# Reshaping a nanobody against a Treponema leucine-rich repeat protein

The target was a leucine-rich repeat domain-containing protein from Treponema sp., possibly a single domain of it.

Target sequence: ISVLGNEELPVNHLEFIRCPKLEDLEEFPSKFPNLTYLKFDHCKNIKDYSPLAKLKNLEELHIFESAPIADFSFLREMEKLSSVRIFKTKVIASDTTILDEIPAKVELCLTD

Starting nanobody: QVQLQESGGGLVMTGGSLRLSCAVSGRTDDISSVAWFRQAPGKEREFVSGMWWDGNIRYSADSVKDRFTISRDKTKNTVYLQMNSLKPEDTAVYYCAAAEDFDLTTAGRESQYDYWGQGTQVTVSS

Computed backbone of the complex, before any changes:
Amino acid sequence: ISVLGNEELPVNHLEFIRCPKLEDLEEFPSKFPNLTYLKFDHCKNIKDYSPLAKLKNLEELHIFESAPIADFSFLREMEKLSSVRIFKTKVIASDTTILDEIPAKVELCLTD
Amino acid sequence: QVQLQESGGGLVMTGGSLRLSCAVSGRTDDISSVAWFRQAPGKEREFVSGMWWDGNIRYSADSVKDRFTISRDKTKNTVYLQMNSLKPEDTAVYYCAAAEDFDLTTAGRESQYDYWGQGTQVTVSS
């Protein structure tokens, strides 16, 4: 972002489909500050979703058949989030109470 | 070199659908990403939607969120833009563009794209 200055980028909607090389999300907030929609589909090797907490404009987060979710606390900081869909994705988090506490609509369909 | 040819434009009623096609020919091994842009009368050309050539990453502008879907037929080297729930604001000439060296952080900038088609007109009537 510092290299680009304050230039507004036109990408607001981003989908990753079958991206096994996608592992580290640390740079996402700085590279895509204006995302409103983010989807991971068959992205099995994401190591940590917590960097997504800094996506301040994100309205929809979809995680389909992707890397396990070990912690939901990152959702607390996402103030514009209105929809979370987690389908066929393992949830290994020990505490899921935040899913009942956030204002976003949460649709959860765990693996069989 | 790479040549791009758009087709599928036309007149459609509000709420209708169209599917645009972009036939990609020439040295397609050099292409990393393809995108659709549009230019309405009297306005600057604007980014609509794009994808990596291998299909793994798709990206778009909010103005077409949930209505337009970009896809590719690998057997024909053809990129599609499925346009649903069309509005009069979608009236424009639609251009297909392709990039050899693509940086997702600058996706949607016209200067990133090396090859351009001639455009196809889409008109949405009320």

The site comprised a target strand (H13 to I17), the loop preceding it and a nearby patch around K31 and F32. The nanobody's CDR2 and adjoining framework paired with the strand through backbone hydrogen bonds, while CDR3 reached the loop and the patch. Numbering runs sequentially along each chain, without an antibody scheme.

All structures and outcomes came from predicting and comparing interfaces, and none was measured. Each round made one or more swaps in the baseline, the best nanobody so far.

## Round 1: G55H

G55, in CDR2, grazed target I17. Histidine seemed to hurt predicted binding and was dropped. The variant could not be placed reliably on the target. Glycine may have allowed a backbone shape that other residues adopt less easily.

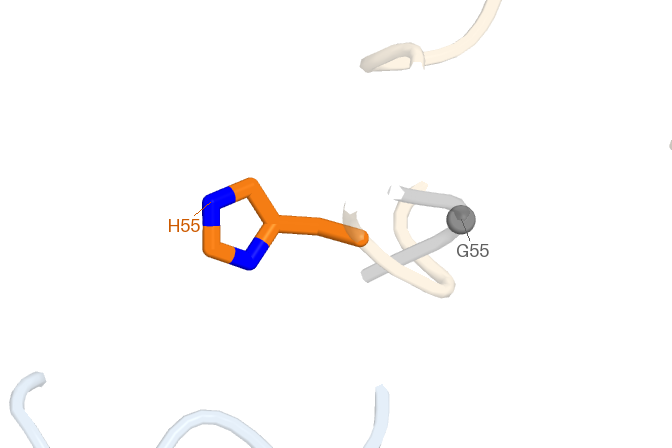
G55H laid onto the earlier pose, with the old residue gray and the new orange; target residues, blue in close-ups, were too distant to draw. Each close-up shows one of several predicted models, with close polar atoms joined by dashes; a bond that most other predictions lack is treated as absent in the text.

## Round 2: N56S+R109Y

N56 hydrogen-bonded to the backbone of target I17 and R18, and R109, in CDR3, formed a salt bridge with target E7. Assessed against the target, the variant showed a predicted gain in affinity and became the baseline.

S56 kept the backbone pairing with target I17. Y109 lay against target L9 and P10 and hydrogen-bonded to the backbone of E8. An aromatic ring covering nonpolar loop residues may have outweighed an exposed salt bridge, though neither swap was tested alone.

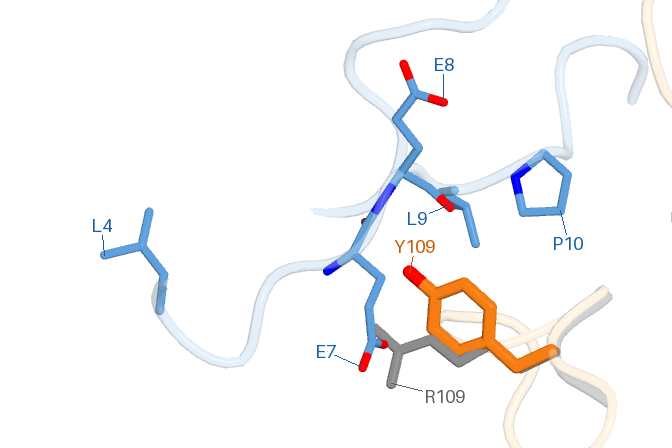
R109Y with target L4, E7, E8, L9 and P10.

## Round 3: I57N

I57 rested against target F16. Predicted binding went down with asparagine, and the baseline stood. No dependable complex emerged, but a polar amide was probably a poor substitute for hydrocarbon beside a phenyl ring.

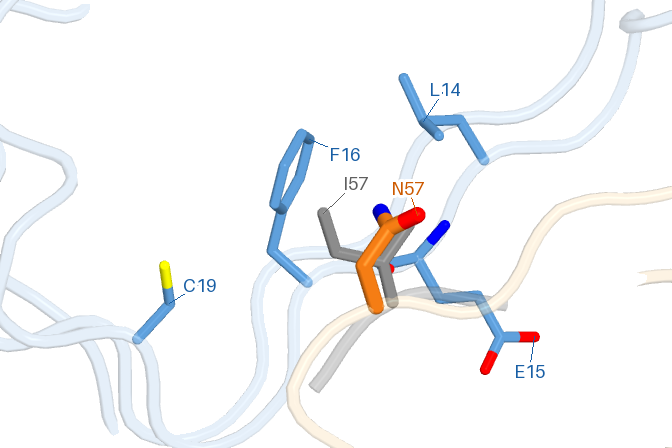
I57N with target L14, E15, F16 and C19.

## Round 4: D101E

D101, in CDR3, had no consistent contact with the target. For predicted binding, the swap was essentially inconsequential and was not kept. Glutamate carried the same charge farther out but found no partner either.

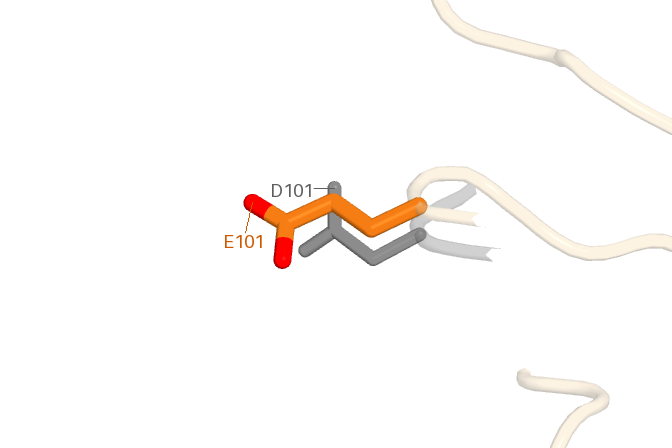
D101E, with no target residue near enough to draw.

## Round 5: F102L

F102 also lacked a regular partner on the target. In the modelled complex, the leucine variant bound more favorably than the baseline and replaced it. L102 made no lasting contact either, so the contacts did not explain the gain.

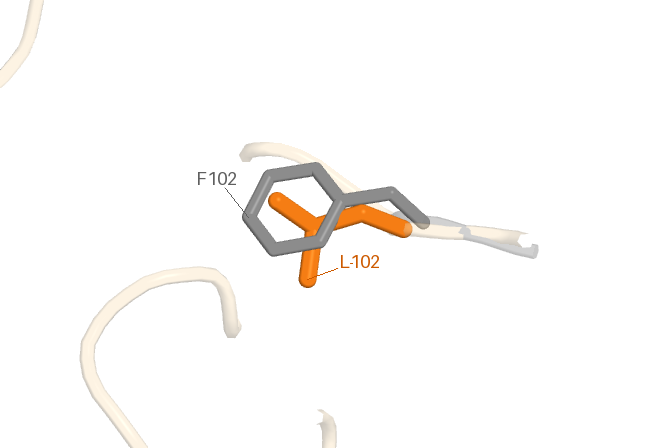
F102L, with no target residue within drawing range.

## Round 6: S32D+W52Y+I57V+T105S

S32 (CDR1) and W52 (CDR2) had no stable target contacts, while I57 met target F16 and T105 met target K31 and F32. The combination seemed to help predicted binding and was carried forward.

D32 and Y52 remained unengaged. V57, smaller but still nonpolar, preserved the contact with target F16, and S105 retained only target K31. With no new contact at these positions, the source of the gain was unclear.

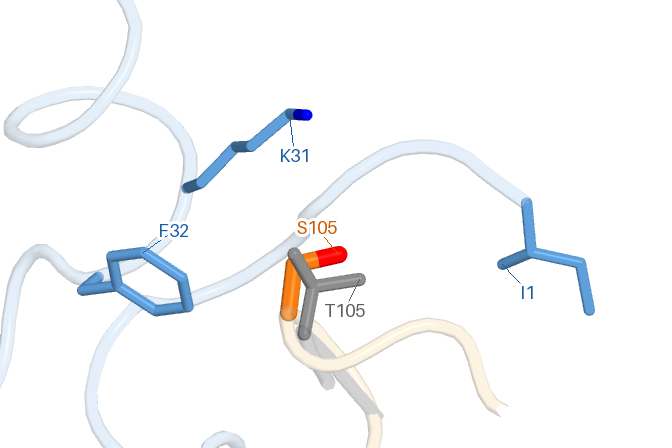
T105S with target I1, K31 and F32.

## Round 7: S56Q+L104Y

S56 paired with the backbone of target I17, and L104 nestled among target L14, F16 and F32. The variant showed a large loss in computed affinity and was discarded.

Q56 kept the pairing and added contacts with target R18 and C19, whereas Y104 lost target L14. A bulky, polar-tipped ring may have fitted this hydrophobic patch poorly, although glutamine could have contributed. Extra contacts did not guarantee a better design.

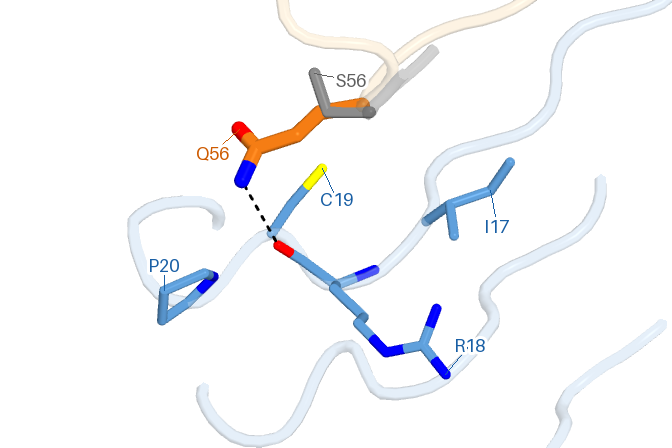
S56Q with target I17, R18, C19 and P20.

## Round 8: L104E+G108Y+Y109H

L104 occupied the hydrophobic patch, G108 skimmed target P10 and V11, and Y109 engaged target E8 to P10. Predicted binding fell sharply, leaving the baseline in place.

The variant's position on the target was uncertain. Burying glutamate's charge among nonpolar residues was a plausible cost, but the three effects could not be separated.

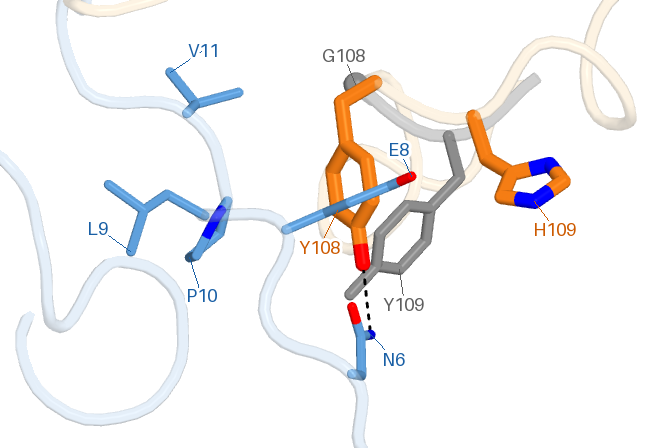
Y109H and G108Y with target N6, E8, L9, P10 and V11.

## Round 9: Q112E

Q112, in CDR3, made no persistent target contact. The swap had little consequence for modelled binding and was left out. E112 was equally unengaged, which suggested that its new charge had nothing on the target to act on.

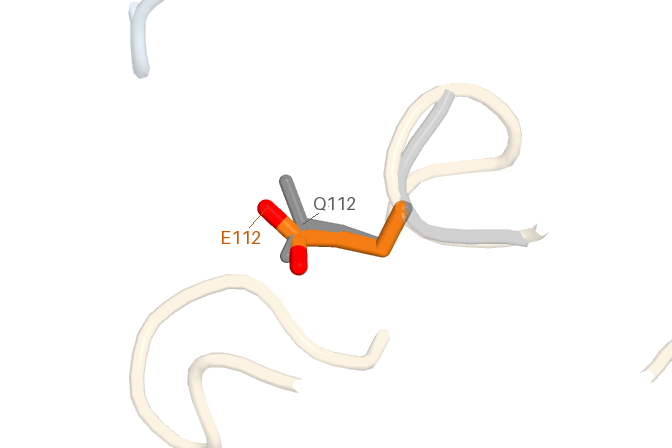
Q112E, with no target residue close enough to show.

## Round 10: V57M+G108V

V57 touched target F16, and G108 lightly brushed target P10 and V11. The variant was predicted to bind far less favorably than the baseline and was rejected.

No trustworthy arrangement was found. Methionine's length might have disturbed the strand pairing, or branched valine might have strained CDR3.

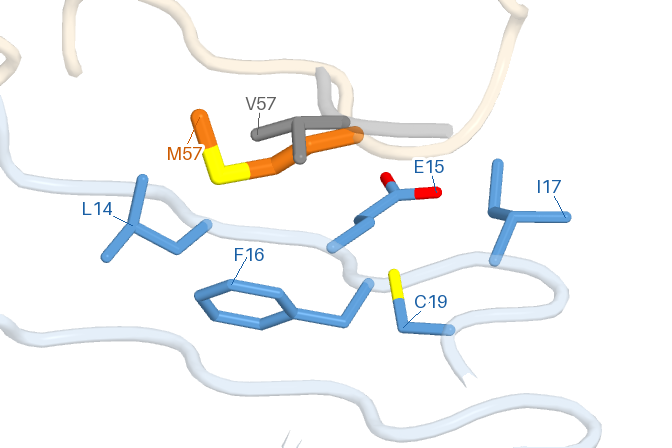
V57M with target L14 to I17 and C19.

## Round 11: S56A+V57N+S105A+T106Y

S56, V57 and S105 contacted target I17, F16 and K31, respectively, while T106 had no regular partner. Together the swaps seemed to hurt predicted binding badly, and none was kept.

The new contacts could not be established. Asparagine at binder position 57 was a reasonable suspect, having been unfavorable alone in round 3.

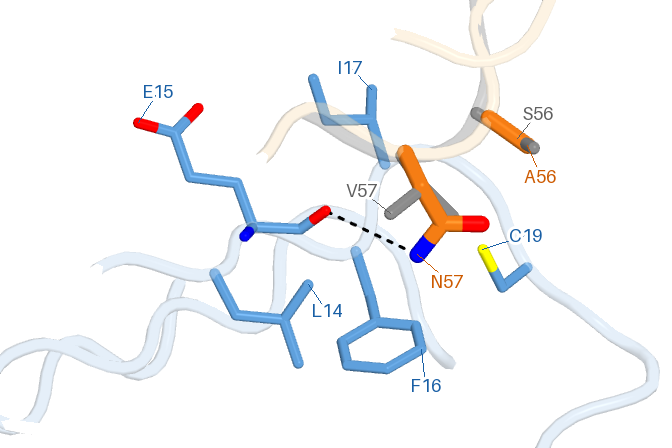
V57N and S56A with target L14 to I17 and C19.

## Round 12: S56Y+L104Y

S56 bonded to the backbone of target I17, and L104 lay against target L14, F16 and F32. The result was a large predicted loss in affinity, so the baseline held.

The variant had no well-defined placement. It shared L104Y with round 7, strengthening the suspicion that the patch disfavored tyrosine, although binder position 56 also grew both times.

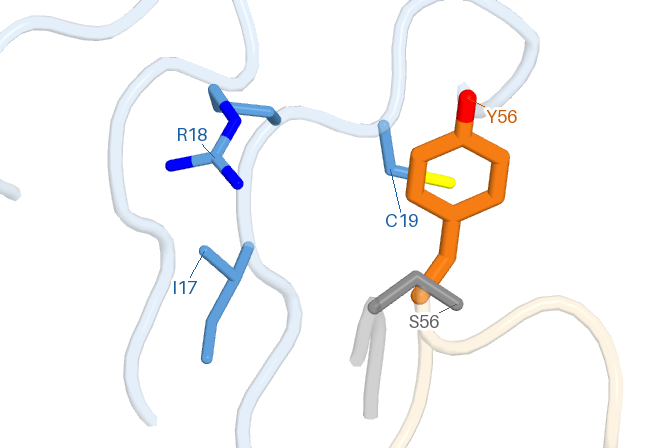
S56Y with target I17, R18 and C19.

## Round 13: L104M+S105T

L104 spanned target L14, F16 and F32, and S105 touched target K31. Computed binding went down, and the pair was set aside.

T105 still met target K31, but M104 lost target F16. That hinted that leucine's branched shape mattered as well as its hydrophobicity, without clearing threonine.

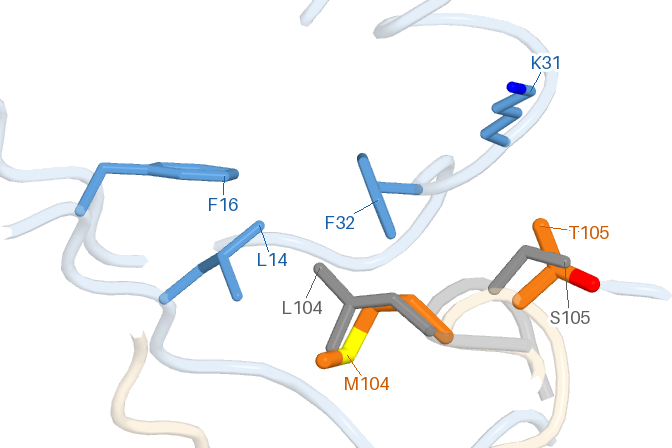
L104M and S105T with target L14, F16, K31 and F32.

## Round 14: G55A+R58S+Y59D

In CDR2, G55 grazed target I17 and Y59 leaned on target V11. R58 held target E15 through both backbone pairing and a salt bridge, and lay against E15 and I17. For predicted binding the swaps were very harmful, and they were dropped.

No reliable complex was obtained. Serine could not have maintained the salt bridge, and aspartate offered little to a nonpolar valine, so both may have contributed, as may the loss of glycine.

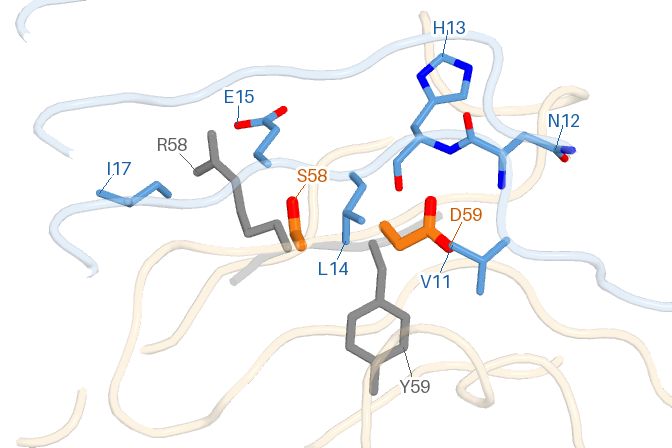
R58S and Y59D laid onto the earlier pose, with target V11 to E15 and I17.

## Round 15: S56G

S56 paired with target I17 through its backbone. In the modelled complex, the glycine variant bound less favorably, so serine stayed.

The hydrogen bond survived, leaving the loss unexplained by contacts. Glycine's flexibility may have made the paired segment costlier to hold in place.

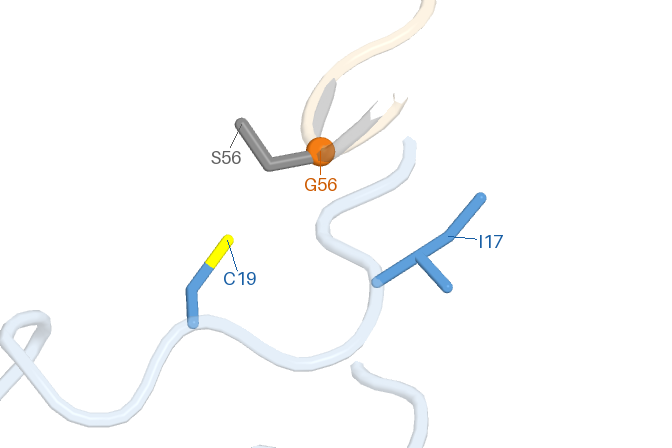
S56G with target I17 and C19.

## Round 16: T106R+G108Y+E110P

T106 and E110 had no lasting target contacts, and G108 only skimmed target P10 and V11. These CDR3 swaps seemed to help predicted binding, and the variant became the baseline.

Y108 covered target P10 and V11 and hydrogen-bonded to N12 and to the backbone of N12 and H13. R106 brushed target G5 and V11, and P110 remained unengaged. Elsewhere, binder S60 gained packing against target H13, D62 a hydrogen bond to target N12, and S105 contact with target F32. Binder F47 let go of target P10 and V11, and Y59 of target V11.

Tyrosine apparently took over that loop surface, offering both a nonpolar ring and a hydrogen-bonding tip. It was a likely contributor, though never isolated. It had also been part of round 8's losing set, a reminder that a combination's result need not apply to each member.

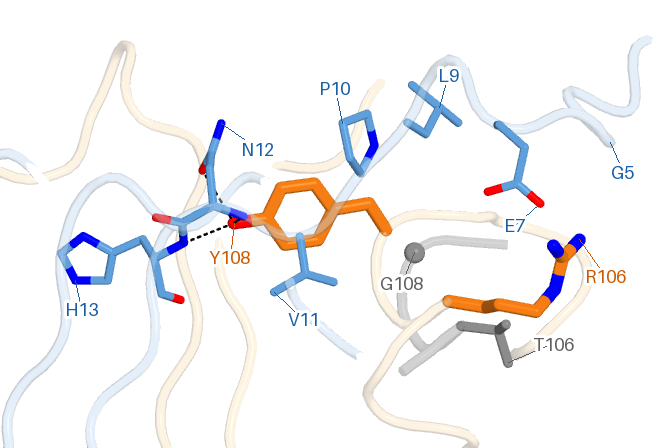
G108Y and T106R with target G5, E7 and L9 to H13.

## Round 17: G55K+L104I+S111G

G55 lightly touched target I17, L104 sat among target L14, F16 and F32, and S111 had no consistent partner. The variant showed a large loss in predicted affinity and was not adopted.

Its placement was unresolved. Isoleucine branches nearer the backbone than leucine and might have fitted poorly, while removing one glycine and adding another could have altered both loops.

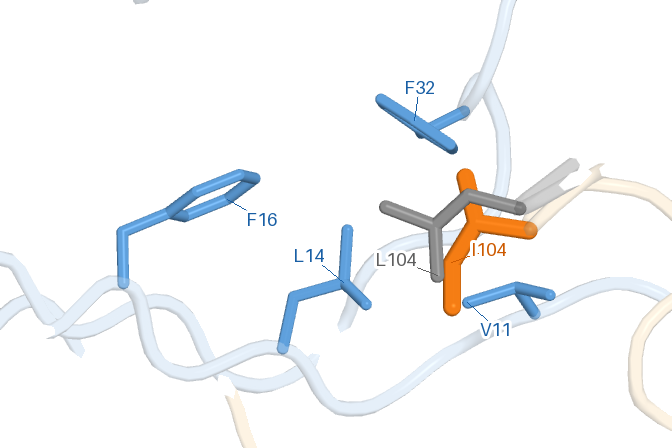
L104I laid onto the earlier pose, with target V11, L14, F16 and F32.

## Round 18: G55L+L104M

G55 again grazed target I17, and L104 covered the hydrophobic patch. Modelled binding dropped steeply, and the baseline remained.

L55 still only brushed target I17. M104 lost target F16, as in round 13, and binder S105 lost target F32. Poorer packing at the patch, perhaps with strain from replacing glycine, was a plausible explanation.

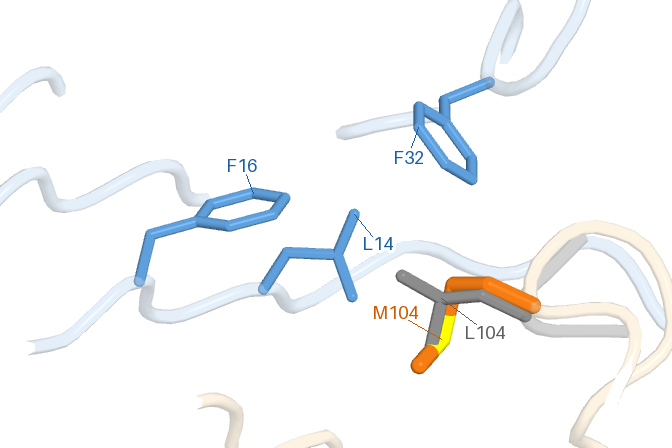
L104M with target L14, F16 and F32.

## Round 19: V57W+Y59G+Y108I+S111R

V57 met target F16, Y59 skimmed target H13 and L14, Y108 engaged target P10 to H13, and S111 lacked a partner. The set was very harmful to predicted binding and was discarded.

No convincing complex emerged. Isoleucine could not have reproduced tyrosine's side-chain hydrogen bonding, and tryptophan may have crowded the strand, but neither was tested alone.

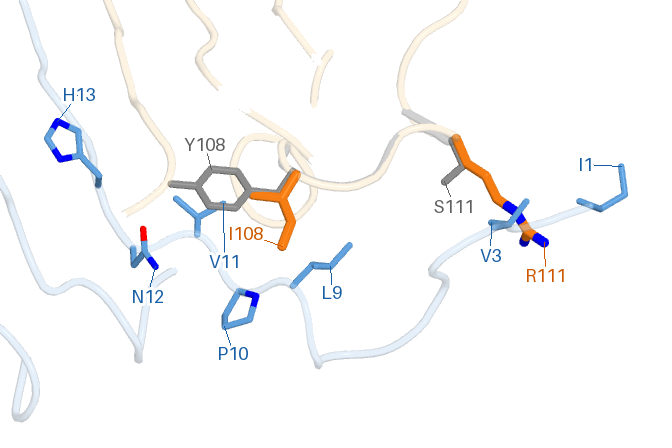
Y108I and S111R laid onto the earlier pose, with target I1, V3 and L9 to H13.

## The resulting design: S32D+W52Y+N56S+I57V+F102L+T105S+T106R+G108Y+R109Y+E110P

The best design came from round 16 and also carried the swaps of rounds 2, 5 and 6. It was predicted to bind far better than the starting nanobody, with a confidently modelled interface.

Final nanobody: QVQLQESGGGLVMTGGSLRLSCAVSGRTDDIDSVAWFRQAPGKEREFVSGMYWDGSVRYSADSVKDRFTISRDKTKNTVYLQMNSLKPEDTAVYYCAAAEDLDLSRAYYPSQYDYWGQGTQVTVSS

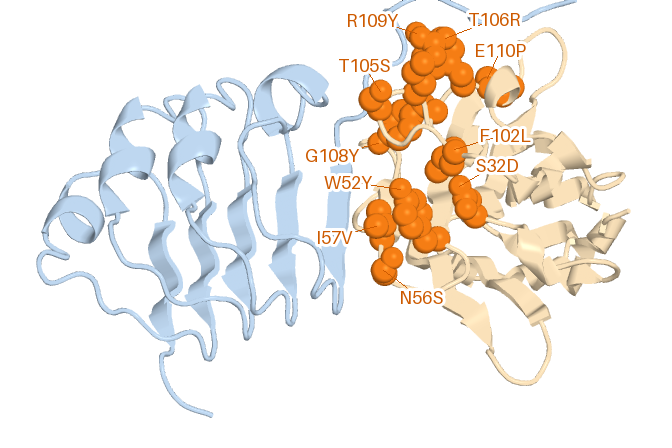
The final complex, with the target pale blue, the binder pale orange and side chains that differ from the start as orange spheres.

## What this target wants from a binder

Along the strand, the predictions favored backbone pairing of binder S56, R58 and S60 with target I17, E15 and H13. The preferred side chains were serine at 56, a branched nonpolar valine or isoleucine at 57 against target F16, and arginine at 58 opposite target E15. In the framework, D62 hydrogen-bonded to target N12 and T36, and K65 formed a salt bridge with target E60, though neither was varied.

In CDR3, the predictions favored leucine at 104 against target L14, F16 and F32, with a small serine beside it at 105. Two tyrosines combined packing with hydrogen bonds along the target loop: binder Y108 at target P10 to H13, and binder Y109, in the final model, at target N6 and L9.

Single swaps argued against histidine at binder position 55, glycine at 56 and asparagine at 57. Every variant that replaced G55 or L104 was predicted to bind worse, as was the one lacking R58. Most of that evidence came from combined swaps, but it favored leaving those three binder residues alone.